Shaping a nanobody against a helix-turn-helix protein

The target is a helix-turn-helix protein from Bacillales, or possibly one domain of it: MFGLGKPRSKFGKWLDKKGIKQQWVAEKSKVSRGTISQLAIDDSRSPTYKNAVKLIKVLREIDPSIRADQFWDI

The binder starts as this nanobody: EVQLVESGGGLVQPGGSLRLSCAASGFTISSSIVAWFRQAPGKEREGVSGILQGLDVTYYADSVKGRFTISSDNAKNTVYLQMNSLRPEDTAVYYCARASPDARRITLSEAYDYWGKGTLVTVSS

The predicted pose of the binder on its target:
Amino acid sequence: MFGLGKPRSKFGKWLDKKGIKQQWVAEKSKVSRGTISQLAIDDSRSPTYKNAVKLIKVLREIDPSIRADQFWDI
Amino acid sequence: EVQLVESGGGLVQPGGSLRLSCAASGFTISSSIVAWFRQAPGKEREGVSGILQGLDVTYYADSVKGRFTISSDNAKNTVYLQMNSLRPEDTAVYYCARASPDARRITLSEAYDYWGKGTLVTVSS
Repeated sequence: MFGLGKPRSKFGKWLDKKGIKQQWVAEKSKVSRGTISQLAIDDSRSPTYKNAVKLIKVLREIDPSIRADQFWDI
Repeated sequence: EVQLVESGGGLVQPGGSLRLSCAASGFTISSSIVAWFRQAPGKEREGVSGILQGLDVTYYADSVKGRFTISSDNAKNTVYLQMNSLRPEDTAVYYCARASPDARRITLSEAYDYWGKGTLVTVSS
């Protein structure tokens, strides 16, 4: 079936597995919803360093062991 | 003003060790990305290792993994590169640099906005 979207990025899969909504991440991290959406779809897309810090801080409220290099090639 | 001052370079025989230091001023290393680059004569500058304390991440070029270790001392605002099992191919000027907060790919020299003057490492018998 041509036209299936890319599978979720590692970041996107993690959010889906934990049942975490992208809007909630945006509100808590103060990273734009558009940026989070792009990161959730595309493994080749890395956040800026400042955004990565904001995102990881929020995800660690859920799982304190989370590391940026699980998701991104920074 | 942001400054990065490298030290610890010198002449060493193959198989030897050196410890490079990067003393930072004008910013706090624990809140920044600090990395080591090197440039050998006639070659392009290449990333060696970096430390991202805000993300608890370190990285190494494939050519130095298992031989080089990056670390930091936040009280001294200093980043170190411990270089073990040195080879003639490690001969280069080693630079310490700080990345822009907007950097995405921190192995690329274009992501770095402040650079030290470098310290020479020569590995020769």

The site centers on target Tyr49 and its helical neighbors Ala52, Val53 and Ile56, with Ala68 and Ile74 adding hydrophobic surface. The nanobody's CDR2 loop covers this patch, while CDR3 hydrogen-bonds to the target backbone at Tyr49 and Lys50. Binder Asp56 and Asp102 form salt bridges with target Arg60 and Lys50, respectively. Numbering is sequential along each chain and follows no antibody scheme.

Every structure and binding verdict here comes from a computed prediction, with nothing measured. Each step makes one or more swaps in the reference, the best binder so far.

1. Problem: Binder Ser31 grazes target Tyr49, and binder Arg105 just reaches target Asp73. What do Ser31→Thr and Arg105→Gly do? Solution: Predicted affinity increases, and both enter the reference. Thr31 brushes target Tyr49, Lys50 and Val53, while the Gly105 backbone hydrogen-bonds to that tyrosine. Glycine's flexibility may help the loop settle, though either swap could be responsible.

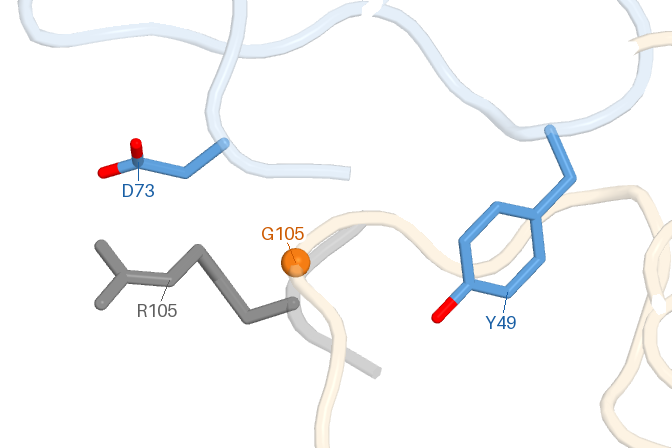
Arg105→Gly near target Tyr49 and Asp73, with the old side chain gray, the new residue orange and target residues blue. Here and below, any dashes link polar atoms that lie close in one sampled model; the text goes by what most predictions agree on, which may be fewer bonds.

2. Problem: Binder Val57 skims target Ile74, while binder Ala103 rests against target Tyr49 and bonds to its backbone. How do Val57→Phe and Ala103→Ile fare? Solution: The pair is predicted to be damaging and is dropped. The model cannot place this binder reliably, so crowding by the larger side chains is only a guess.

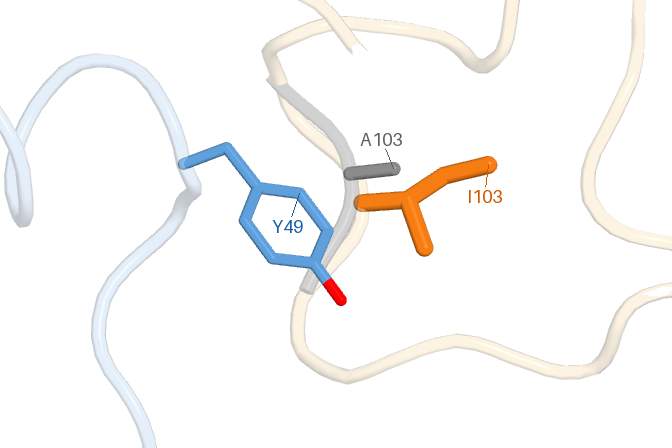
Ala103→Ile beside target Tyr49.

3. Problem: In CDR1, binder Ile33 lies against target Tyr49. What happens with Ile33→Val, one carbon shorter? Solution: Computed binding goes down, so Ile33 stays. Valine still meets the tyrosine, but binder Pro101 loses a backbone bond to it, and binder Asp102 loses its salt bridge. The cost may come from such shifts elsewhere in the interface.

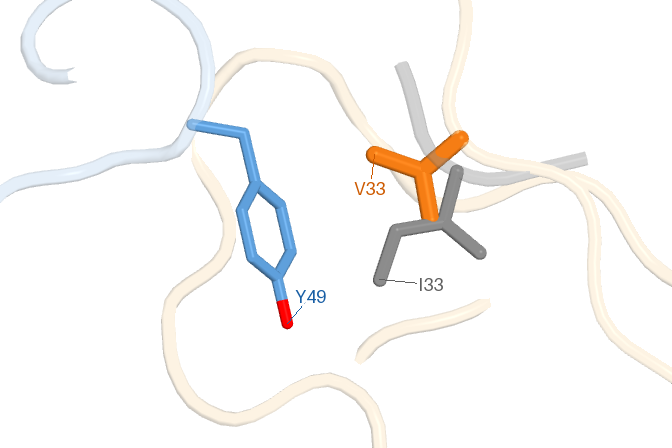
Ile33→Val beside target Tyr49.

4. Problem: Binder Gly54 grazes target Val53 and Arg60, binder Leu55 nestles into the hydrophobic patch, and binder Asp102 pairs with target Lys50. What follows from Gly54→Lys, Leu55→Asn and Asp102→Trp? Solution: The variant is far less likely to bind, by the model, and is set aside. No dependable arrangement emerges. Burying a polar asparagine, placing lysine near an arginine and removing a salt bridge are all plausible costs.

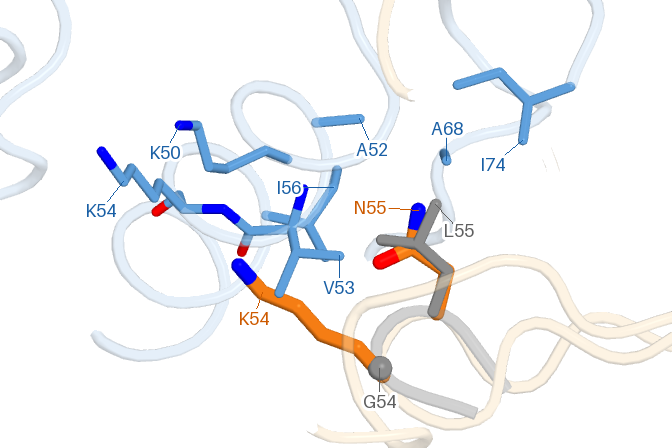
Leu55→Asn and Gly54→Lys, laid onto the earlier design's pose, with target residues including Ala52, Val53 and Ile56.

5. Problem: Binder Ala103 and Gly105 both make backbone hydrogen bonds to target Tyr49. What is the effect of Ala103→Ile with Gly105→Phe? Solution: This design comes out behind in the prediction, and the reference stands. Ile103 loses its bond and only skims target Pro47, Thr48 and Tyr49, while Phe105 finds no lasting partner. Ile103 also appeared in step 2, which suggests, without proving, that its branched side chain fits poorly.

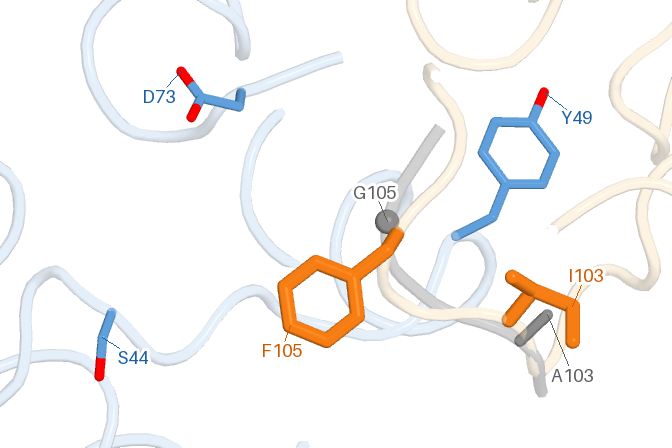
Ala103→Ile and Gly105→Phe with target Ser44, Tyr49 and Asp73.

6. Problem: Binder Ser30 lightly touches target Val53, part of the patch that binder Leu55 occupies. Where do Ser30→Ala and Leu55→Phe lead? Solution: Predicted affinity decreases sharply, and neither is kept. There is no trustworthy model of the complex to inspect. Leu55 is the more deeply engaged residue, so the likelier cause is a rigid ring that cannot fit where leucine does.

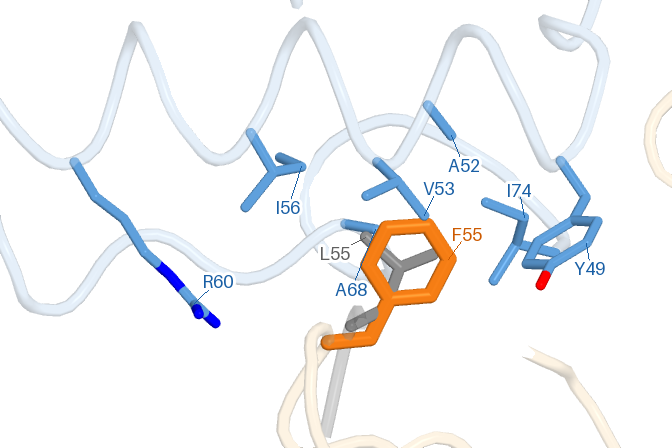
Leu55→Phe among target residues including Tyr49, Val53, Ile56 and Ala68.

7. Problem: Binder Val57 just reaches target Ile74, binder Gly105 bonds to target Tyr49, and binder Ala111 has no regular target partner. What about Val57→Leu, Gly105→Arg and Ala111→Ser? Solution: Computed binding goes up, and all three carry forward. Leu57 leans on target Asp69, the restored Arg105 brushes target Ser46 and Asp73, and Ser111 stays unengaged. The backbone bond from position 105 is gone, but binder Gly54 gains one to the same tyrosine. Leucine's longer reach may help, although it is not tested alone.

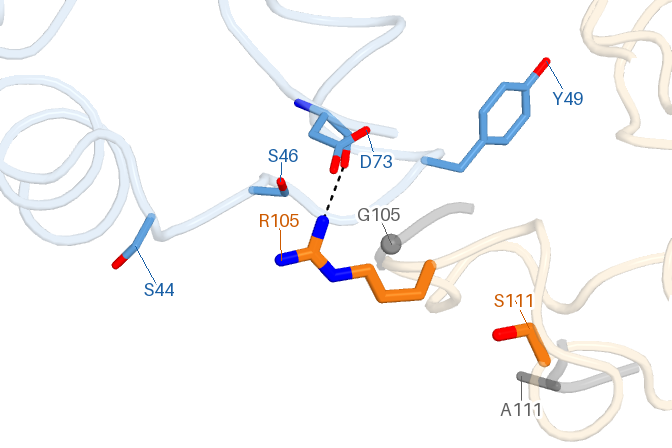
Gly105→Arg and Ala111→Ser with target Ser44, Ser46, Tyr49 and Asp73.

8. Problem: Binder Pro101 and Ala103 pair with the backbone of target Lys50 and Tyr49, respectively. Do Pro101→Ser and Ala103→Ser change anything? Solution: They are predicted to be tolerated, with binding about level, so the reference is unchanged. Both bonds survive, and Ser101 adds one to target Tyr49. Because these bonds use main-chain atoms, another small residue can probably serve equally well.

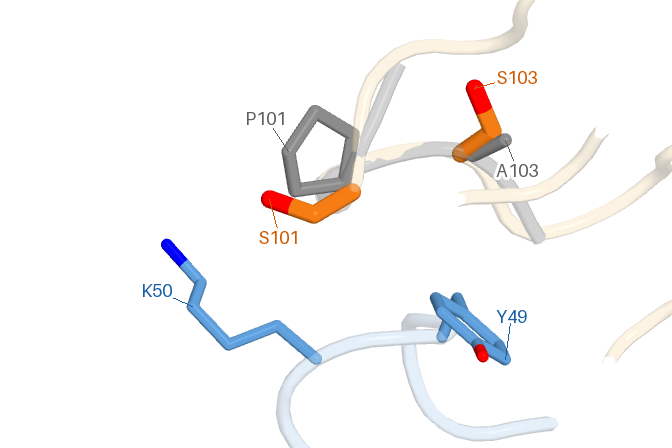
Pro101→Ser and Ala103→Ser beside target Tyr49 and Lys50.

9. Problem: Binder Leu57 sits against target Asp69. How does Leu57→Phe compare? Solution: It falls behind in the prediction, and leucine remains. The ring reaches target Ile74 as well as Asp69, and binder Asp102 gains a salt bridge to target Lys50. These added contacts do not explain the loss.

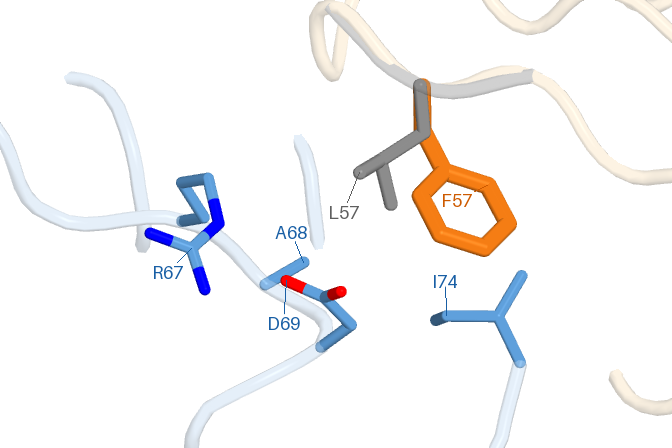
Leu57→Phe with target Arg67, Ala68, Asp69 and Ile74.

10. Problem: Binder Ile33 still rests on target Tyr49. What does Ile33→Val do in the current reference? Solution: This time the swap is predicted to be advantageous, and it is adopted. Valine keeps the tyrosine contact, without the losses seen in step 3. The two backgrounds differ only by the swaps of step 7, so those appear to change which side chain fits best here.

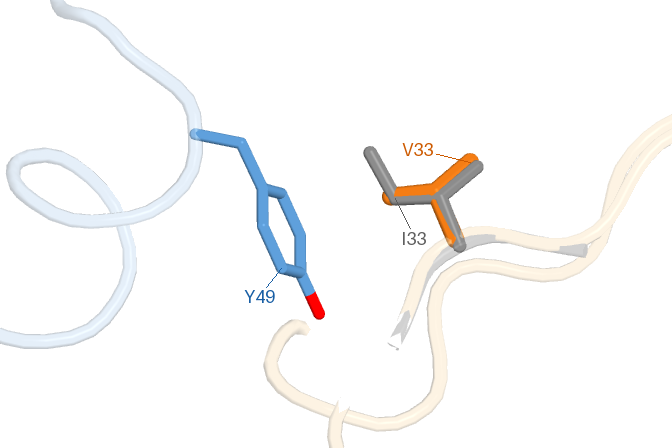
Ile33→Val next to target Tyr49.

11. Problem: Binder Leu52 touches target Tyr49, binder Leu55 fills the hydrophobic patch, and binder Pro101 bonds to the backbone of target Lys50. What comes of Leu52→Ile, Leu55→Ile and Pro101→Trp? Solution: Computed binding goes down steeply, and the trio is discarded. Ile52 keeps its contact, but Ile55 loses target Tyr49, Ala52 and Ala68, despite gaining a backbone bond to target Arg60. Trp101 trades its hydrogen bond for packing. The altered shape at 55 and the bulk at 101 are the main suspects.

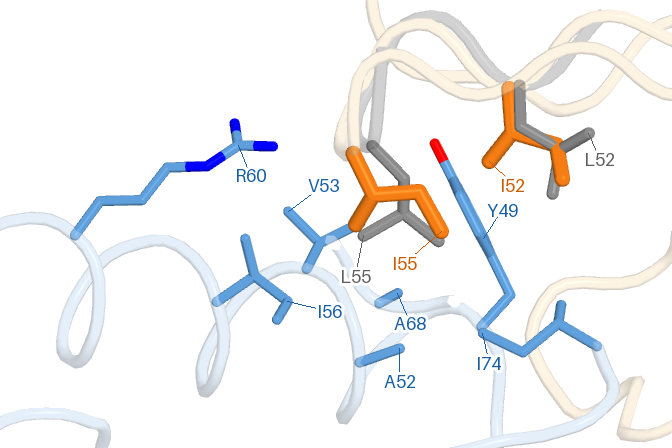
Leu55→Ile and Leu52→Ile with target residues including Tyr49, Val53, Ile56 and Arg60.

12. Problem: Binder Thr31 grazes target Tyr49. Binder Arg104 bonds to the backbone of target Ser46 and lies on target Thr48, close to the like charge of target Arg45. How do Thr31→Met and Arg104→Tyr perform? Solution: The model finds this variant much less likely to bind, so the reference holds. Met31 remains peripheral, and Tyr104 makes only glancing contacts. Arginine's hydrogen bond and packing may be worth more than relief from charge repulsion.

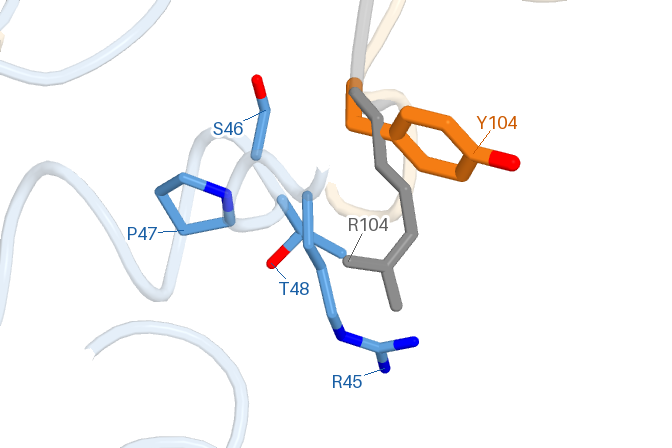
Arg104→Tyr with target Arg45, Ser46, Pro47 and Thr48.

13. Problem: The backbone of binder Gly54 hydrogen-bonds to target Tyr49. What does Gly54→Leu bring? Solution: Predicted affinity decreases greatly, and glycine stays. Leucine meets target Val53 and Lys57 and makes a backbone bond to target Arg60, but the original bond disappears and binder Leu55 comes off the tyrosine. The loop probably needs glycine's small size or backbone freedom to sit closely.

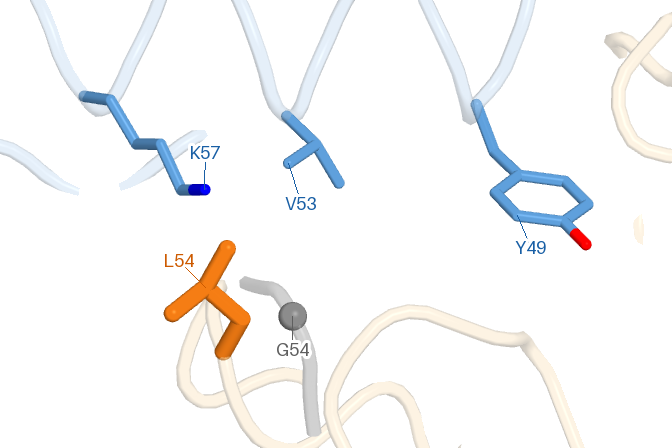
Gly54→Leu with target Tyr49, Val53 and Lys57.

14. Problem: Binder Ala103 pairs backbone to backbone with target Tyr49. What is the verdict on Ala103→Arg? Solution: The swap is predicted to be damaging and is left out. The bond persists, so the contacts offer no clear cause. Together with the serine and isoleucine variants, the result suggests a preference for small side chains.

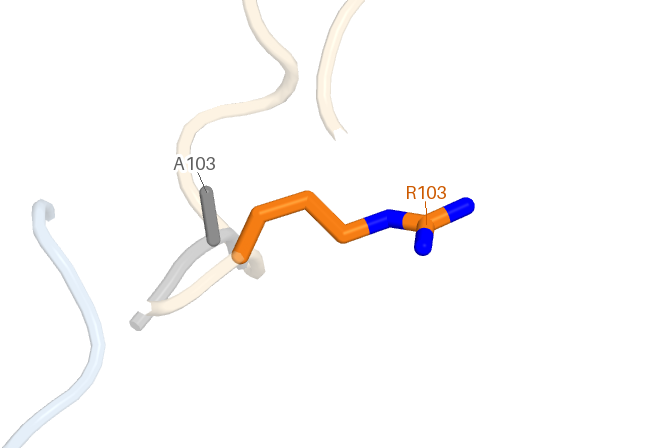
A close-up of Ala103→Arg, with no target residue near enough to be drawn.

15. Problem: Binder Val33 touches target Tyr49, binder Leu55 occupies the patch, and binder Arg104 holds target Ser46 and Thr48. What do Val33→Leu, Leu55→Ile and Arg104→Glu do together? Solution: They come out far behind in the prediction, and none is retained. The model settles on no convincing complex. Glutamate could in principle attract target Arg45, but losing Leu55 and Arg104 may outweigh that, echoing steps 11 and 12.

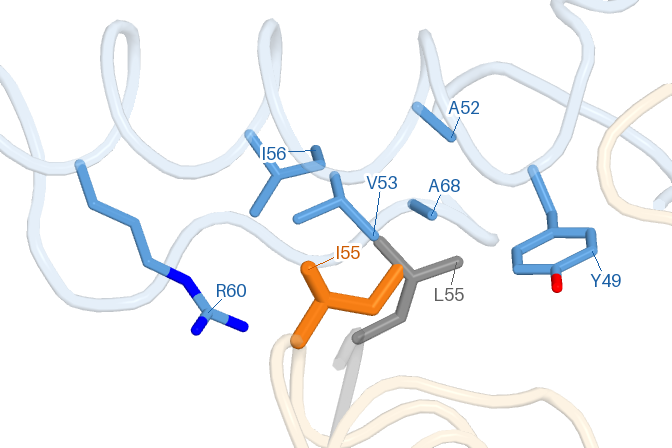
Leu55→Ile among target residues including Tyr49, Ala52, Ile56 and Ala68.

16. Problem: Binder Leu52 lies against target Tyr49, and binder Ile106 against target Ile74. What results from Leu52→Ile and Ile106→Tyr? Solution: Predicted affinity increases, and both join the reference. Ile52 keeps its contact, while Tyr106 spans both target residues. Binder Thr31 and Pro101 also gain backbone bonds to target Tyr49. The broad ring plausibly ties these surfaces together, though Ile52 may share the credit.

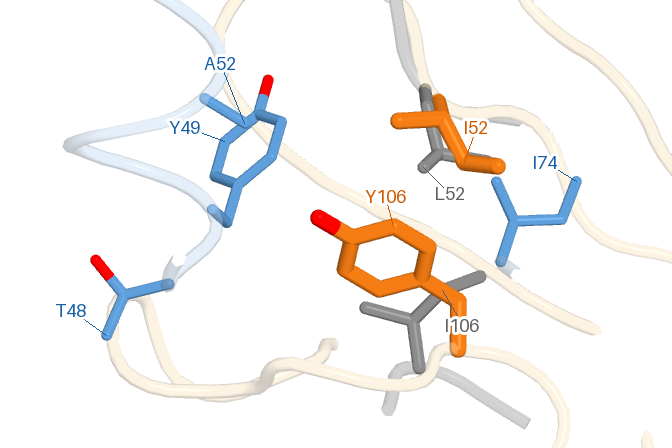
Ile106→Tyr and Leu52→Ile with target Thr48, Tyr49, Ala52 and Ile74.

The design from step 16 is the best overall, far ahead of the start in the prediction and with a confidently modelled interface. It carries Ser31→Thr, Ile33→Val, Leu52→Ile, Val57→Leu, Ile106→Tyr and Ala111→Ser.

Its sequence is: EVQLVESGGGLVQPGGSLRLSCAASGFTISTSVVAWFRQAPGKEREGVSGIIQGLDLTYYADSVKGRFTISSDNAKNTVYLQMNSLRPEDTAVYYCARASPDARRYTLSESYDYWGKGTLVTVSS

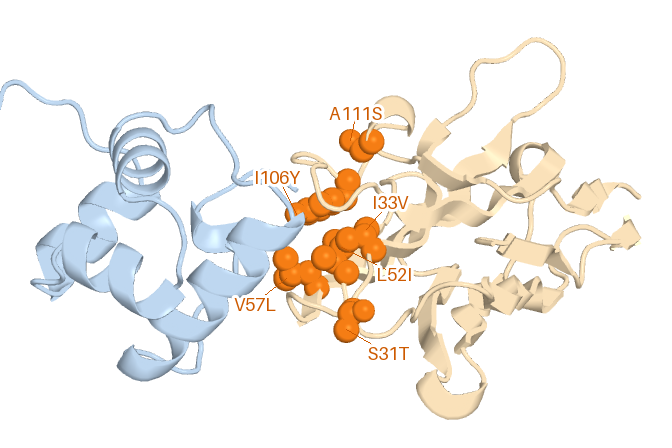
The final complex, with the target pale blue, the binder pale orange and side chains that differ from the start as orange spheres.

The predictions favor a binder that surrounds target Tyr49 and fills the hydrophobic patch beside it. On the binder, that means aliphatic side chains at 33 and 52, glycine at 54, and leucine at 55 and 57, with Tyr106 bridging to target Ile74. Whether valine or isoleucine is preferred at 33 depends on the surrounding sequence.

In CDR3, the model favors compact residues at 101 and 103 for backbone pairing, and arginine at 104. Binder Asp56 and Asp102 complement target Arg60 and Lys50, though neither is tested alone.

The predictions argue against bulk at binder positions 54 and 103 and phenylalanine at 57. Every variant that replaces Leu55 or Arg104 also falls far behind in computed binding, although always alongside other swaps.